User: Which surface does this 72-residue minibinder cover on its target, a bacterial C_GCAxxG_C_C family protein?

Target: MSFKDYLGIKDSLIPRLATGFGGGIGRKGSLCGAFTGSIMAIGMKIGRTDPKDKEAVAKVYGKCREFWDQFEKEFGSNVCYNITGFHLDNEEERQKWLASGGMEKCAAIVEKTAQMLCDFFNEIK

Starting binder: MKITEEQKKEIVSLARKVFDIIAENDDDGASASEAGLLILERAEELLKALGEEGVSPEEILRAVERYYRENR

Predicted complex (target, then binder):
């Protein structure tokens, strides 16, 4: 089995599901993609598989609220526009964001979010 | 399975590397950050495979690089 097969990327729906969350949902500046990606990861870990499983829903909601609060504490907001200060669906503003080092700021957020999510998963029973 | 401090560093490095690869040709940084989180979701399985198969983190990073470069 190749590492591509092990990662599940080749035939996975995950990249297709995640794409629209870029730029705070299609560059609208809403919820940050690092945050929404984390919520999806939590769901993949502990999400409901039986539509009648109310306990799973309650647990996932509680964990999502916990991660929401942690993310806001770390970055001040989980909303792309609040983090960046730029309207990314405006091309002139997006170019200013890129020139200001916006991509490196996003990379740093990804790194810290990954650290936070690892610690978060270690606390989930 | 609990993620150790060493495993955490490897997962963070993978997430950053995936982000960087996608960002090289992509003007949408948020899509790139979500690609990094896909790696994180799979981190426990990757690290277990590393321990069982003797595969280094560098080999995993190169395989991830190849996948994203081939499918971008």
């Amino acid at each position: 089995m190749s590492f591509k097969d092990y990662l599940g990327i080749k035939d996975s729906l995950i990249p297709r599901l995640a794409t629209g969350f870029g730029g705070g949902i299609g560059r609208k500046g809403s919820l940050c993609g690092a945050f929404t990606g984390s919520i999806m990861a939590i769901g993949m870990k502990i999400g409901r598989t039986d539509p009648k499983d109310k306990e799973a829903v309650a647990k996932v909601y509680g964990k999502c609220r916990e991660f929401w609060d942690q993310f806001e504490k770390e970055f001040g907001s989980n909303v792309c526009y609040n983090i960046t200060g730029f309207h990314l669906d405006n091309e002139e503003e997006r170019q200013k964001w890129l020139a200001s080092g916006g991509m490196e700021k996003c990379a740093a957020i990804v790194e810290k979010t990954a650290q936070m999510l690892c610690d978060f998963f270690n606390e989930i029973k | 399975m609990k993620i150790t401090e060493e495993q955490k560093k490897e997962i963070v490095s993978l997430a950053r590397k995936v982000f960087d690869i996608i960002a090289e040709n992509d003007d949408d940084g948020a899509s790139a950050s979500e690609a990094g989180l896909l790696i994180l979701e799979r981190a426990e399985e990757l690290l277990k495979a590393l321990g069982e198969e003797g595969v280094s983190p560098e080999e995993i990073l190169r395989a991830v690089e190849r996948y994203y470069r081939e499918n971008r």

Reply: It covers a mostly helical surface. Binder helix 1 lies along the target from M103 to D119, helix 2 crosses target I14, A18 and M44, and helices 3 and 4 reach target Y6 and F3. All structures and binding effects here are computed, not measured.

User: Call the best design so far the template. Identify the predicted impact of F19->Y, in helix 1, where phenylalanine rests against target M103, C106, A107 and V110.

Reply: Predicted binding is essentially unaffected, so the template stays. Tyrosine keeps most of the packing and hydrogen-bonds to the backbone of target M103. That bond may only repay the cost of taking a hydroxyl out of water.

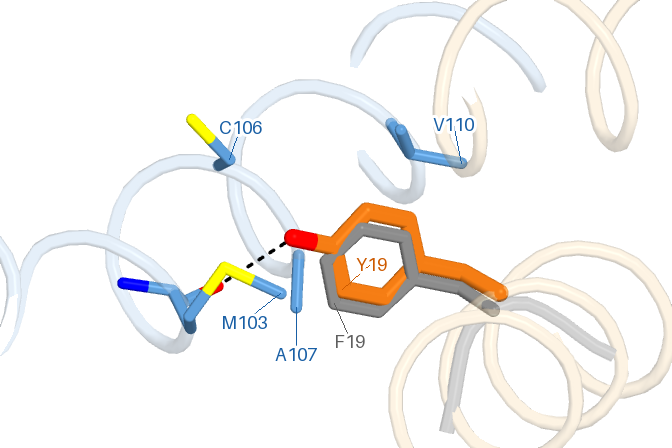
F19->Y beside target M103, C106, A107 and V110, with the old side chain gray, the new one orange and target residues blue. Throughout, dashed lines are the polar contacts of just the one model drawn; a bond that most other predictions lack is treated as absent in the text.

User: Is the A23->Q + E70->V mutant predicted to bind less or more avidly? Binder A23 touches target M103, while E70, in helix 4, has no lasting contact.

Reply: About equally avidly in the predictions, and neither substitution is kept. Glutamine still touches target M103 and valine finds no partner, so they seem to add little.

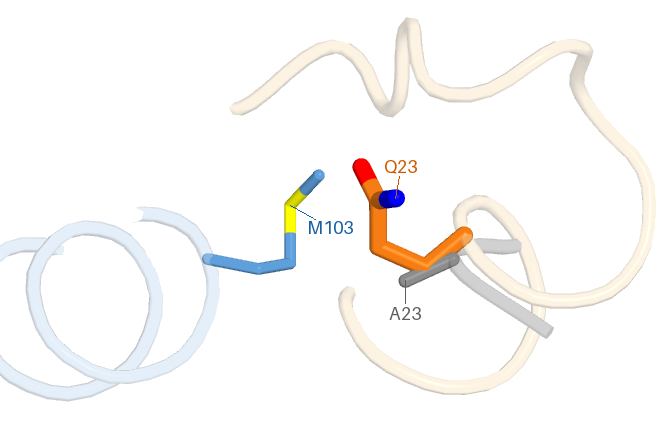
A23->Q beside target M103.

User: Does V12->A + G29->Y weaken the predicted interaction? Binder V12 meets target E111, A114 and Q115, and G29, in helix 2, has no stable partner.

Reply: No, the modelled interaction tightens, and this becomes the template. Alanine gives up target A114, while tyrosine lies against target R27. An aromatic ring can stack favorably on arginine, which may explain the gain, though the substitutions are not tested separately.

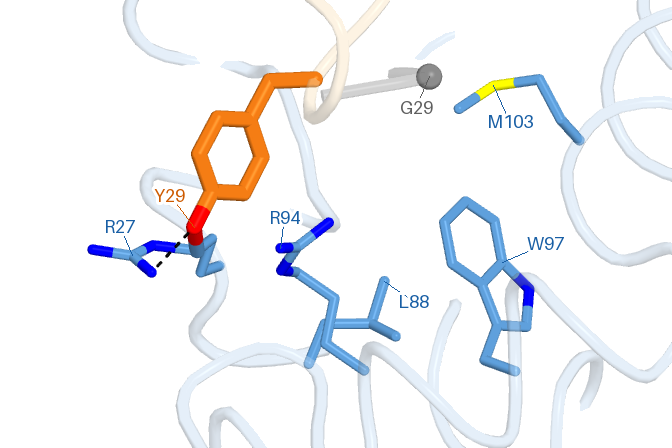
G29->Y among target R27, L88, R94, W97 and M103.

User: Good or bad for modelled binding: S33->L? This helix 2 serine touches target G33 and hydrogen-bonds to the backbone of target A18.

Reply: Bad, by prediction, so serine stays. Leucine contacts target F21 and G33 but loses the hydrogen bond. A branched, wholly nonpolar side chain may fit poorly so near the target's backbone.

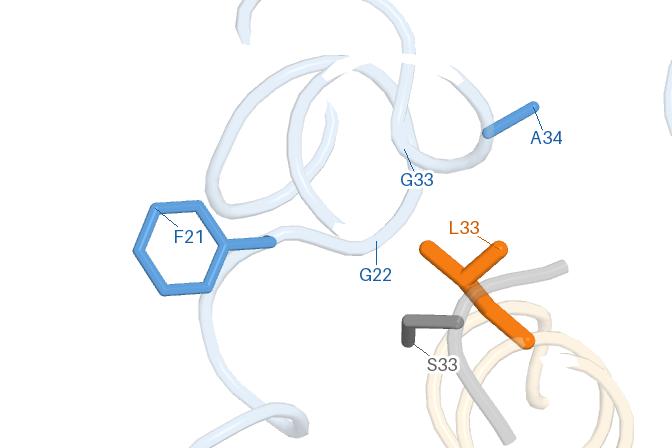
S33->L near target F21, G22, G33 and A34, with the old binder overlaid on the new pose.

User: Is A12->Y + Y29->W + E59->Y expected to cost any binding? Binder A12 touches target E111 and Q115, Y29 leans on target R27, and E59, in helix 4, is unengaged.

Reply: Yes, the predicted loss is large, and the mutant is dropped. It cannot be placed reliably on the target, so there are no contacts to interpret. Crowding by the bigger rings at binder positions 12 or 29 is only a guess.

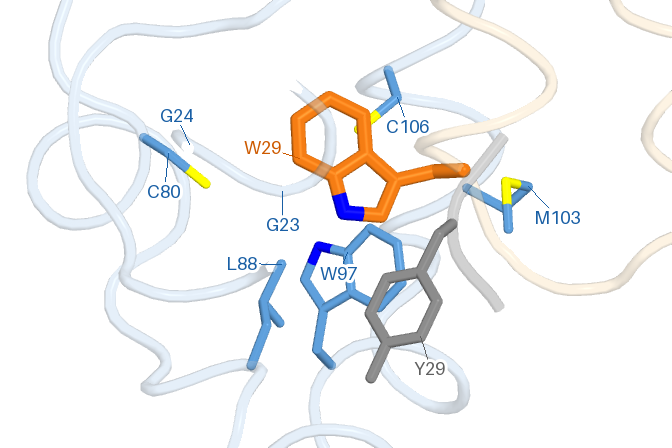
Y29->W with target G23, G24, C80, L88, W97, M103 and C106.

User: Would L38->Y + V55->W + Y67->V be predicted to bind weaker or stronger? Binder L38 contacts target L7 and I14, and loop residue V55 meets target F3. Binder Y67 touches target I9 and P15 and hydrogen-bonds to target S12.

Reply: Weaker, the predictions say, so the template stands. Binder Y38 keeps only target I14, W55 stays on target F3, and V67 touches target K4 instead of the old partners. Losing the tyrosine's packing and hydrogen bond plausibly contributes.

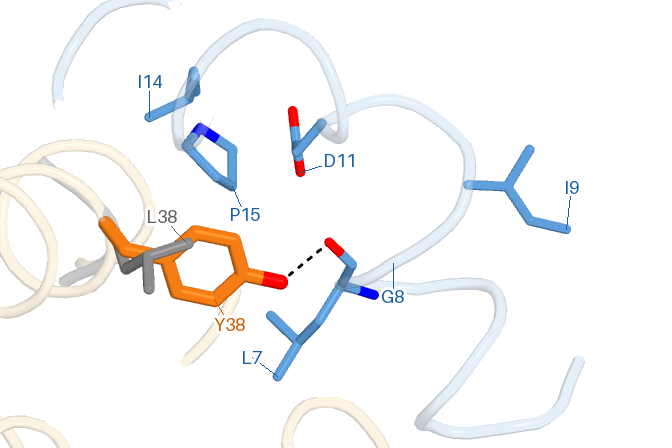
L38->Y near target L7, I9, I14 and P15.

User: Identify the impact of A12->V + L40->I + E41->D. Binder A12 sits against target E111 and Q115. In helix 2, L40 touches target A114 and L117, and E41 touches target M44.

Reply: Computed binding strength decreases, and nothing is kept. Valine regains target A114, isoleucine adds target F121, and aspartate stays on target M44. However, binder K8 loses its packing against target Q115 and D119, suggesting that helix 1 seats less well.

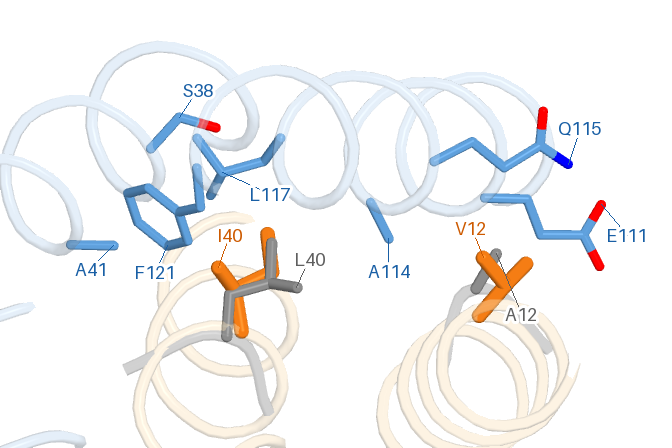
L40->I and A12->V with target E111, A114, Q115, L117 and F121.

User: Is I3->L + S31->R + L38->M expected to be a less or more avid binder? Loop residue I3 touches target C118 and makes a backbone hydrogen bond to target N122. Binder S31 has no regular partner, and L38 meets target L7 and I14.

Reply: Less avid, as modelled, so it is set aside. Binder L3 preserves the old contacts and R31 reaches target T19, but M38 leaves target L7 and only grazes I14. That thinner hydrophobic packing is one possible cause.

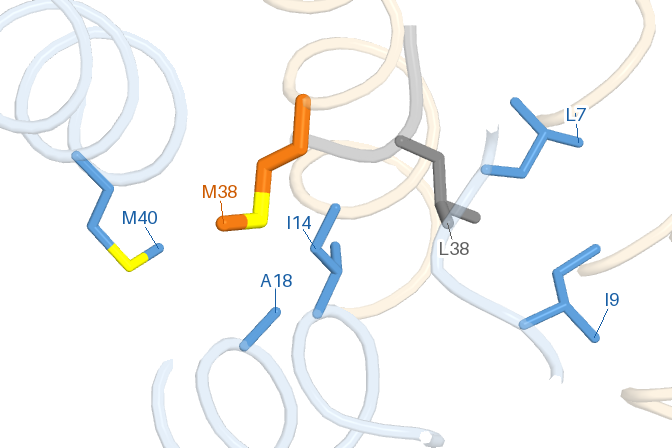
L38->M among target L7, I9, I14, A18 and M40.

User: Does R16->H weaken the modelled interaction? This helix 1 arginine lies on target A107 and E111 and forms a salt bridge with the latter.

Reply: Yes, it weakens the predicted interaction, so arginine stays. Histidine touches the same residues, but a hydrogen bond replaces the salt bridge. Being shorter and mostly uncharged, it probably complements the glutamate less well.

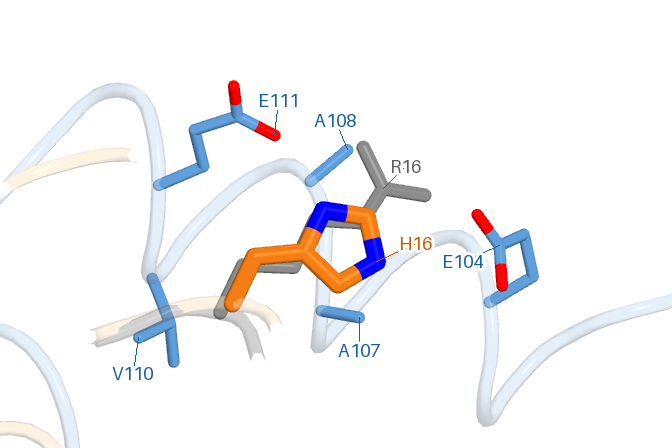
R16->H near target E104, A107 and E111.

User: Good or bad for computed binding: A12->V + E34->K + V55->P? Binder A12 contacts target E111 and Q115, E34 in helix 2 rests on target P15 and A18, and V55 meets target F3.

Reply: Bad, in the predictions, and the template is unchanged. Lysine trades target P15 for T19, and proline lets go of target F3. Valine again reaches target A114 while binder K8 loses packing on target D119. That repetition hints that alanine suits position 12 better, without proving it.

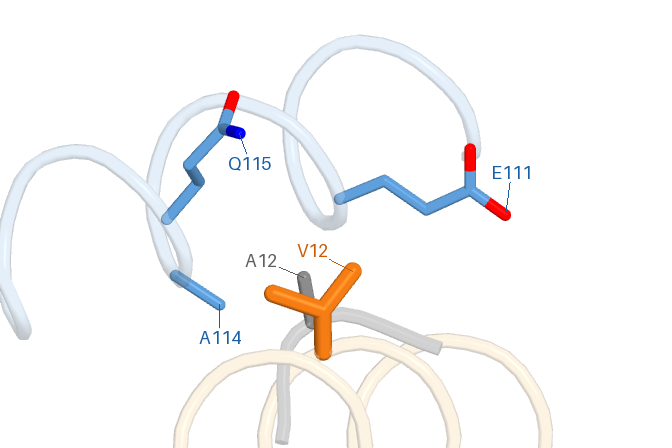
A12->V beside target E111, A114 and Q115.

User: Does L40->M + E41->S + V55->L cost anything? Binder L40 touches target A114 and L117, E41 target M44, and V55 target F3.

Reply: No, it gains predicted binding and becomes the template. Each position keeps its partners. Elsewhere, binder S33, E34 and L46 pick up target F21, T19 and Y6 respectively, while binder I11 and L38 lose some packing. Removing a charge beside nonpolar target M44 may let helix 2 settle better, but no substitution can be credited alone.

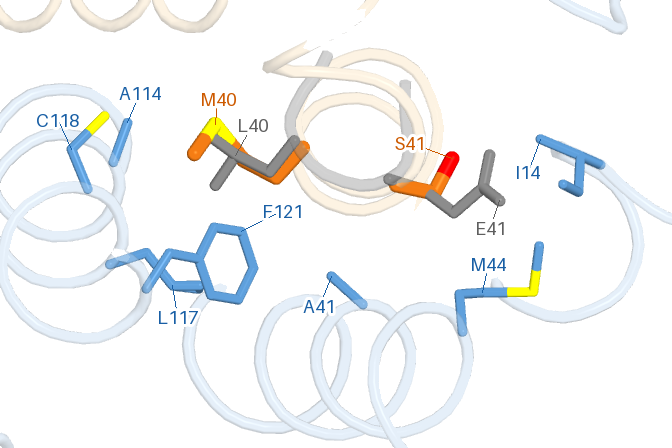
L40->M and E41->S with target I14, M44, A114, L117 and F121.

User: Would D28->E + A32->G + V64->R be expected to bind weaker or stronger? Loop residue D28 touches target M103, A32 in helix 2 sits on target G33 and A34, and V64 in helix 4 brushes target L7.

Reply: Much weaker, by prediction, so it is discarded. Glutamate switches to a salt bridge with target R27, glycine hardly reaches the alanine's partners, and arginine finds no steady contact. Glycine removes a packing methyl and tends to destabilize helices, making it a reasonable suspect.

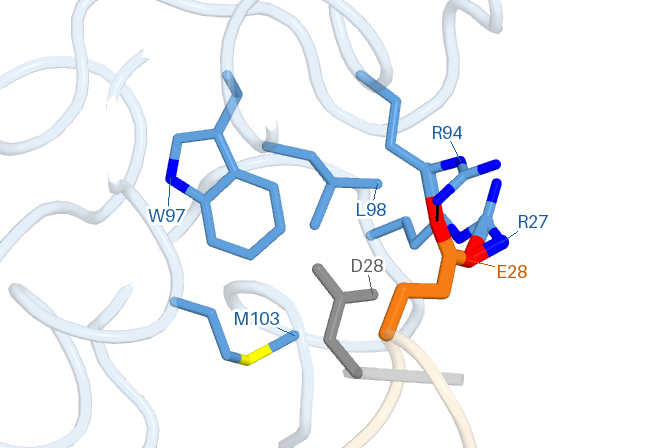
D28->E among target R27, R94, W97, L98 and M103.

User: Identify the impact of G36->I, at a helix 2 glycine with no consistent target contact.

Reply: Predicted binding strength increases, and this mutant is the new template. Isoleucine nestles against target A34, G37, S38, V110, T113 and A114. It probably fills a hollow between target helices that glycine leaves empty, and here the gain belongs to a single substitution.

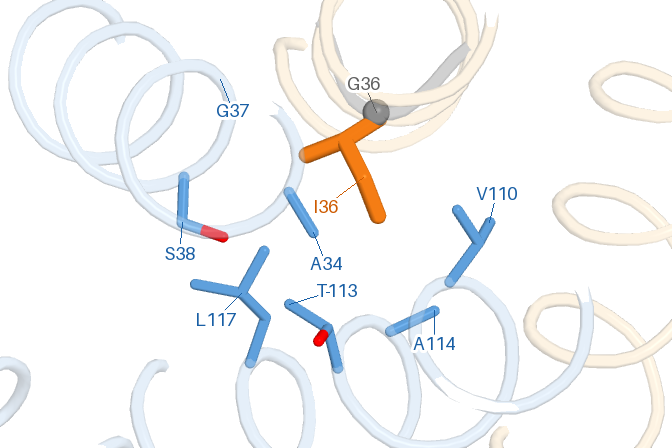
G36->I among target A34, G37, S38, V110, T113 and A114.

User: Is I3->F + I11->F + R42->W predicted to bind less or more avidly? Binder I3 contacts target C118 and N122, I11 in helix 1 skims target C118, and loop residue R42 lightly meets target D5, Y6 and G8.

Reply: Less avidly, as computed, so none is carried forward. Binder F3 adds packing on target F121 and N122, F11 settles on target C118, and W42 reaches target I14. These fuller contacts do not explain the loss.

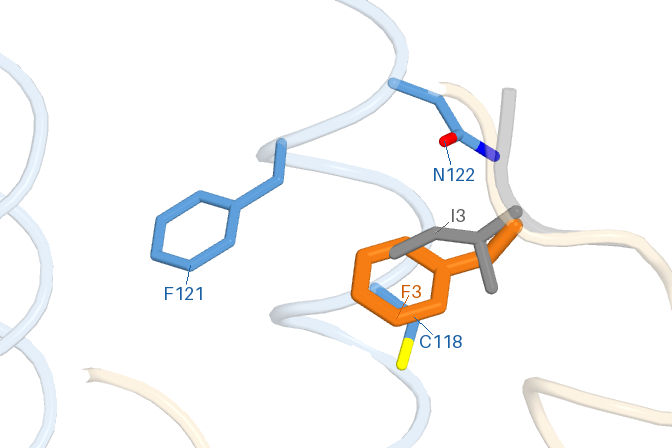
I3->F beside target C118, F121 and N122.

User: Does K17->R + A30->P + R62->E weaken the computed interaction? Binder K17 and R62 have no steady partners, and A30, early in helix 2, just reaches target G22.

Reply: No, the predicted interaction is essentially unaffected, and the template stays. Proline touches target M103, while the other positions remain unengaged. Proline is often tolerated in a helix's first turn, which may apply here.

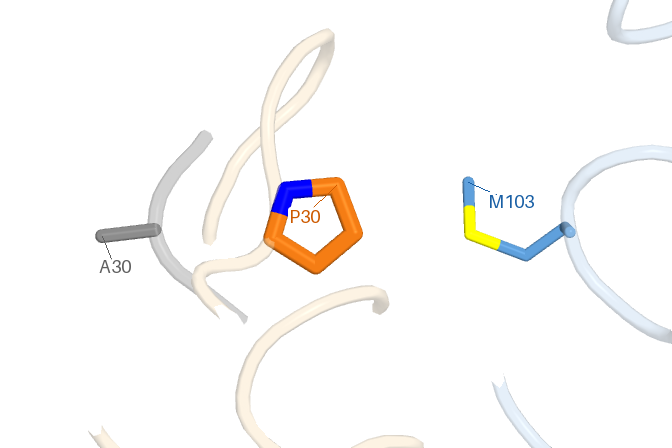
A30->P beside target M103, with the old binder overlaid on the new pose.

User: Good or bad for modelled binding: S33->E + E45->N + L55->V? Binder S33 touches target A18, F21 and G33, hydrogen-bonding to the A18 backbone. Binder E45, in helix 3, is unengaged, and L55 meets target F3.

Reply: Neither, in the predictions, so nothing changes. Asparagine stays free and valine shifts to target Y6. Glutamate loses the serine's bond, as leucine does, but keeps its packing and gains a backbone-to-backbone hydrogen bond with target G33, which may compensate.

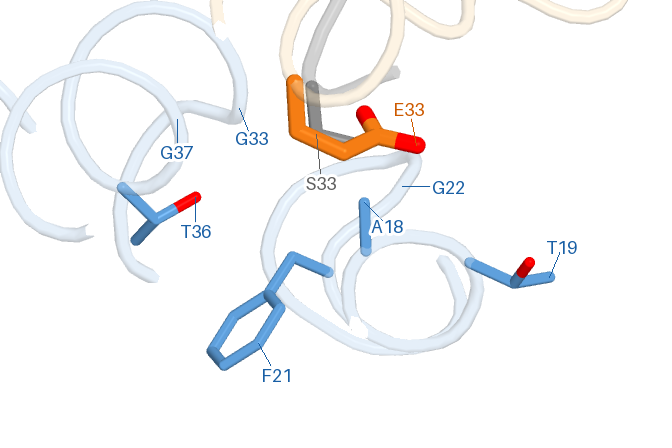
S33->E near target A18, T19, F21 and G33.

User: Is M40->L + L55->I + E59->D expected to cost any binding? Binder M40 rests on target A114 and L117, L55 on target F3, and E59 has no lasting contact.

Reply: No cost; modelled binding holds, and the template is retained. Leucine and isoleucine keep the same partners, and aspartate only grazes target F3. Similar hydrophobic side chains seem interchangeable here, so methionine itself is probably not essential.

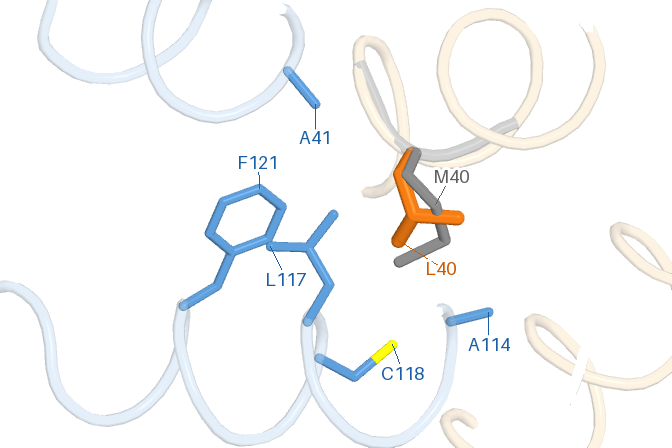
M40->L among target A41, A114, L117, C118 and F121.

User: Would I36->L + S41->N + E44->Q be expected to bind weaker or stronger? Binder I36 fills the hollow around target G37 and V110, S41 touches target M44, and E44, in helix 3, forms a salt bridge with target K45.

Reply: Probably neither; predicted binding is roughly equal, and the template stands. Leucine keeps the hollow's contacts except target S38. Asparagine adds a hydrogen bond to the backbone of target L7, and glutamine hydrogen-bonds to target K45. Small gains and losses may cancel.

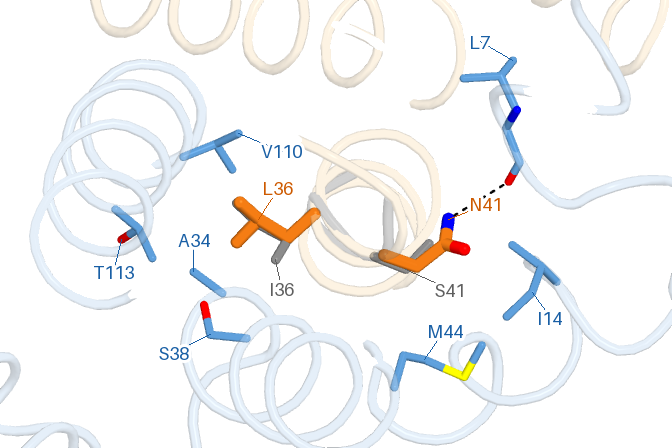
I36->L and S41->N with target L7, A34, S38, M44, V110 and T113.

User: Identify the impact of A49->L + I60->V. Binder A49, in helix 3, has no stable contact, and I60, in helix 4, brushes target L7.

Reply: Computed binding strength is about the same, so neither is kept. Leucine reaches target Y6 and valine meets target F3. These contacts may be too peripheral to matter much.

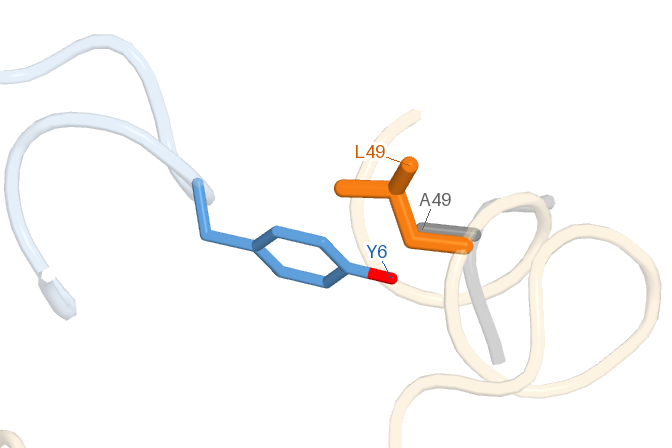
A49->L beside target Y6.

User: Which design is best overall?

Reply: The template carrying V12->A + G29->Y + G36->I + L40->M + E41->S + V55->L. It is predicted to bind far better than the start, with a confidently modelled interface.

Final binder: MKITEEQKKEIASLARKVFDIIAENDDDYASASEAILLIMSRAEELLKALGEEGLSPEEILRAVERYYRENR

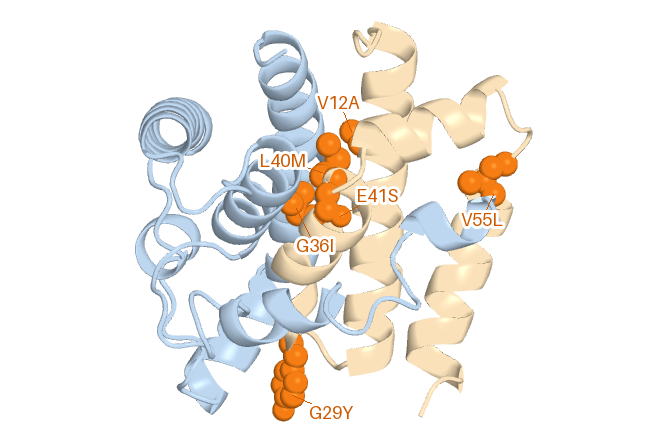
The whole final complex, with the target pale blue, the binder pale orange and side chains that differ from the start as orange spheres.

User: What does this target want from a binder?

Reply: The predictions favor a closely fitting helix 2. The clearest evidence is for an aliphatic side chain at binder position 36, isoleucine or apparently leucine, in the hollow by target G37, V110 and A114. Combined substitutions also point to tyrosine at 29 against target R27, alanine at 32, methionine or leucine at 40 against target L117, and an uncharged polar residue at 41. Serine suits position 33, where glutamate also seems tolerated.

On helix 1, they favor arginine at 16 paired with target E111, accept phenylalanine or tyrosine at 19, and lean toward alanine at 12, with binder K8 reaching target D119. Leucine at 38 and tyrosine at 67 look worth keeping, while position 55 accepts several aliphatic residues.

They disfavor leucine at 33 and histidine at 16, each tested alone. The largest predicted losses come from combinations containing glycine at 32 or bigger rings at 12 and 29. Added bulk is predicted to pay where it fills the central hollow, but extra contacts at the edges, around target F3, Y6 and F121, bring no dependable gain.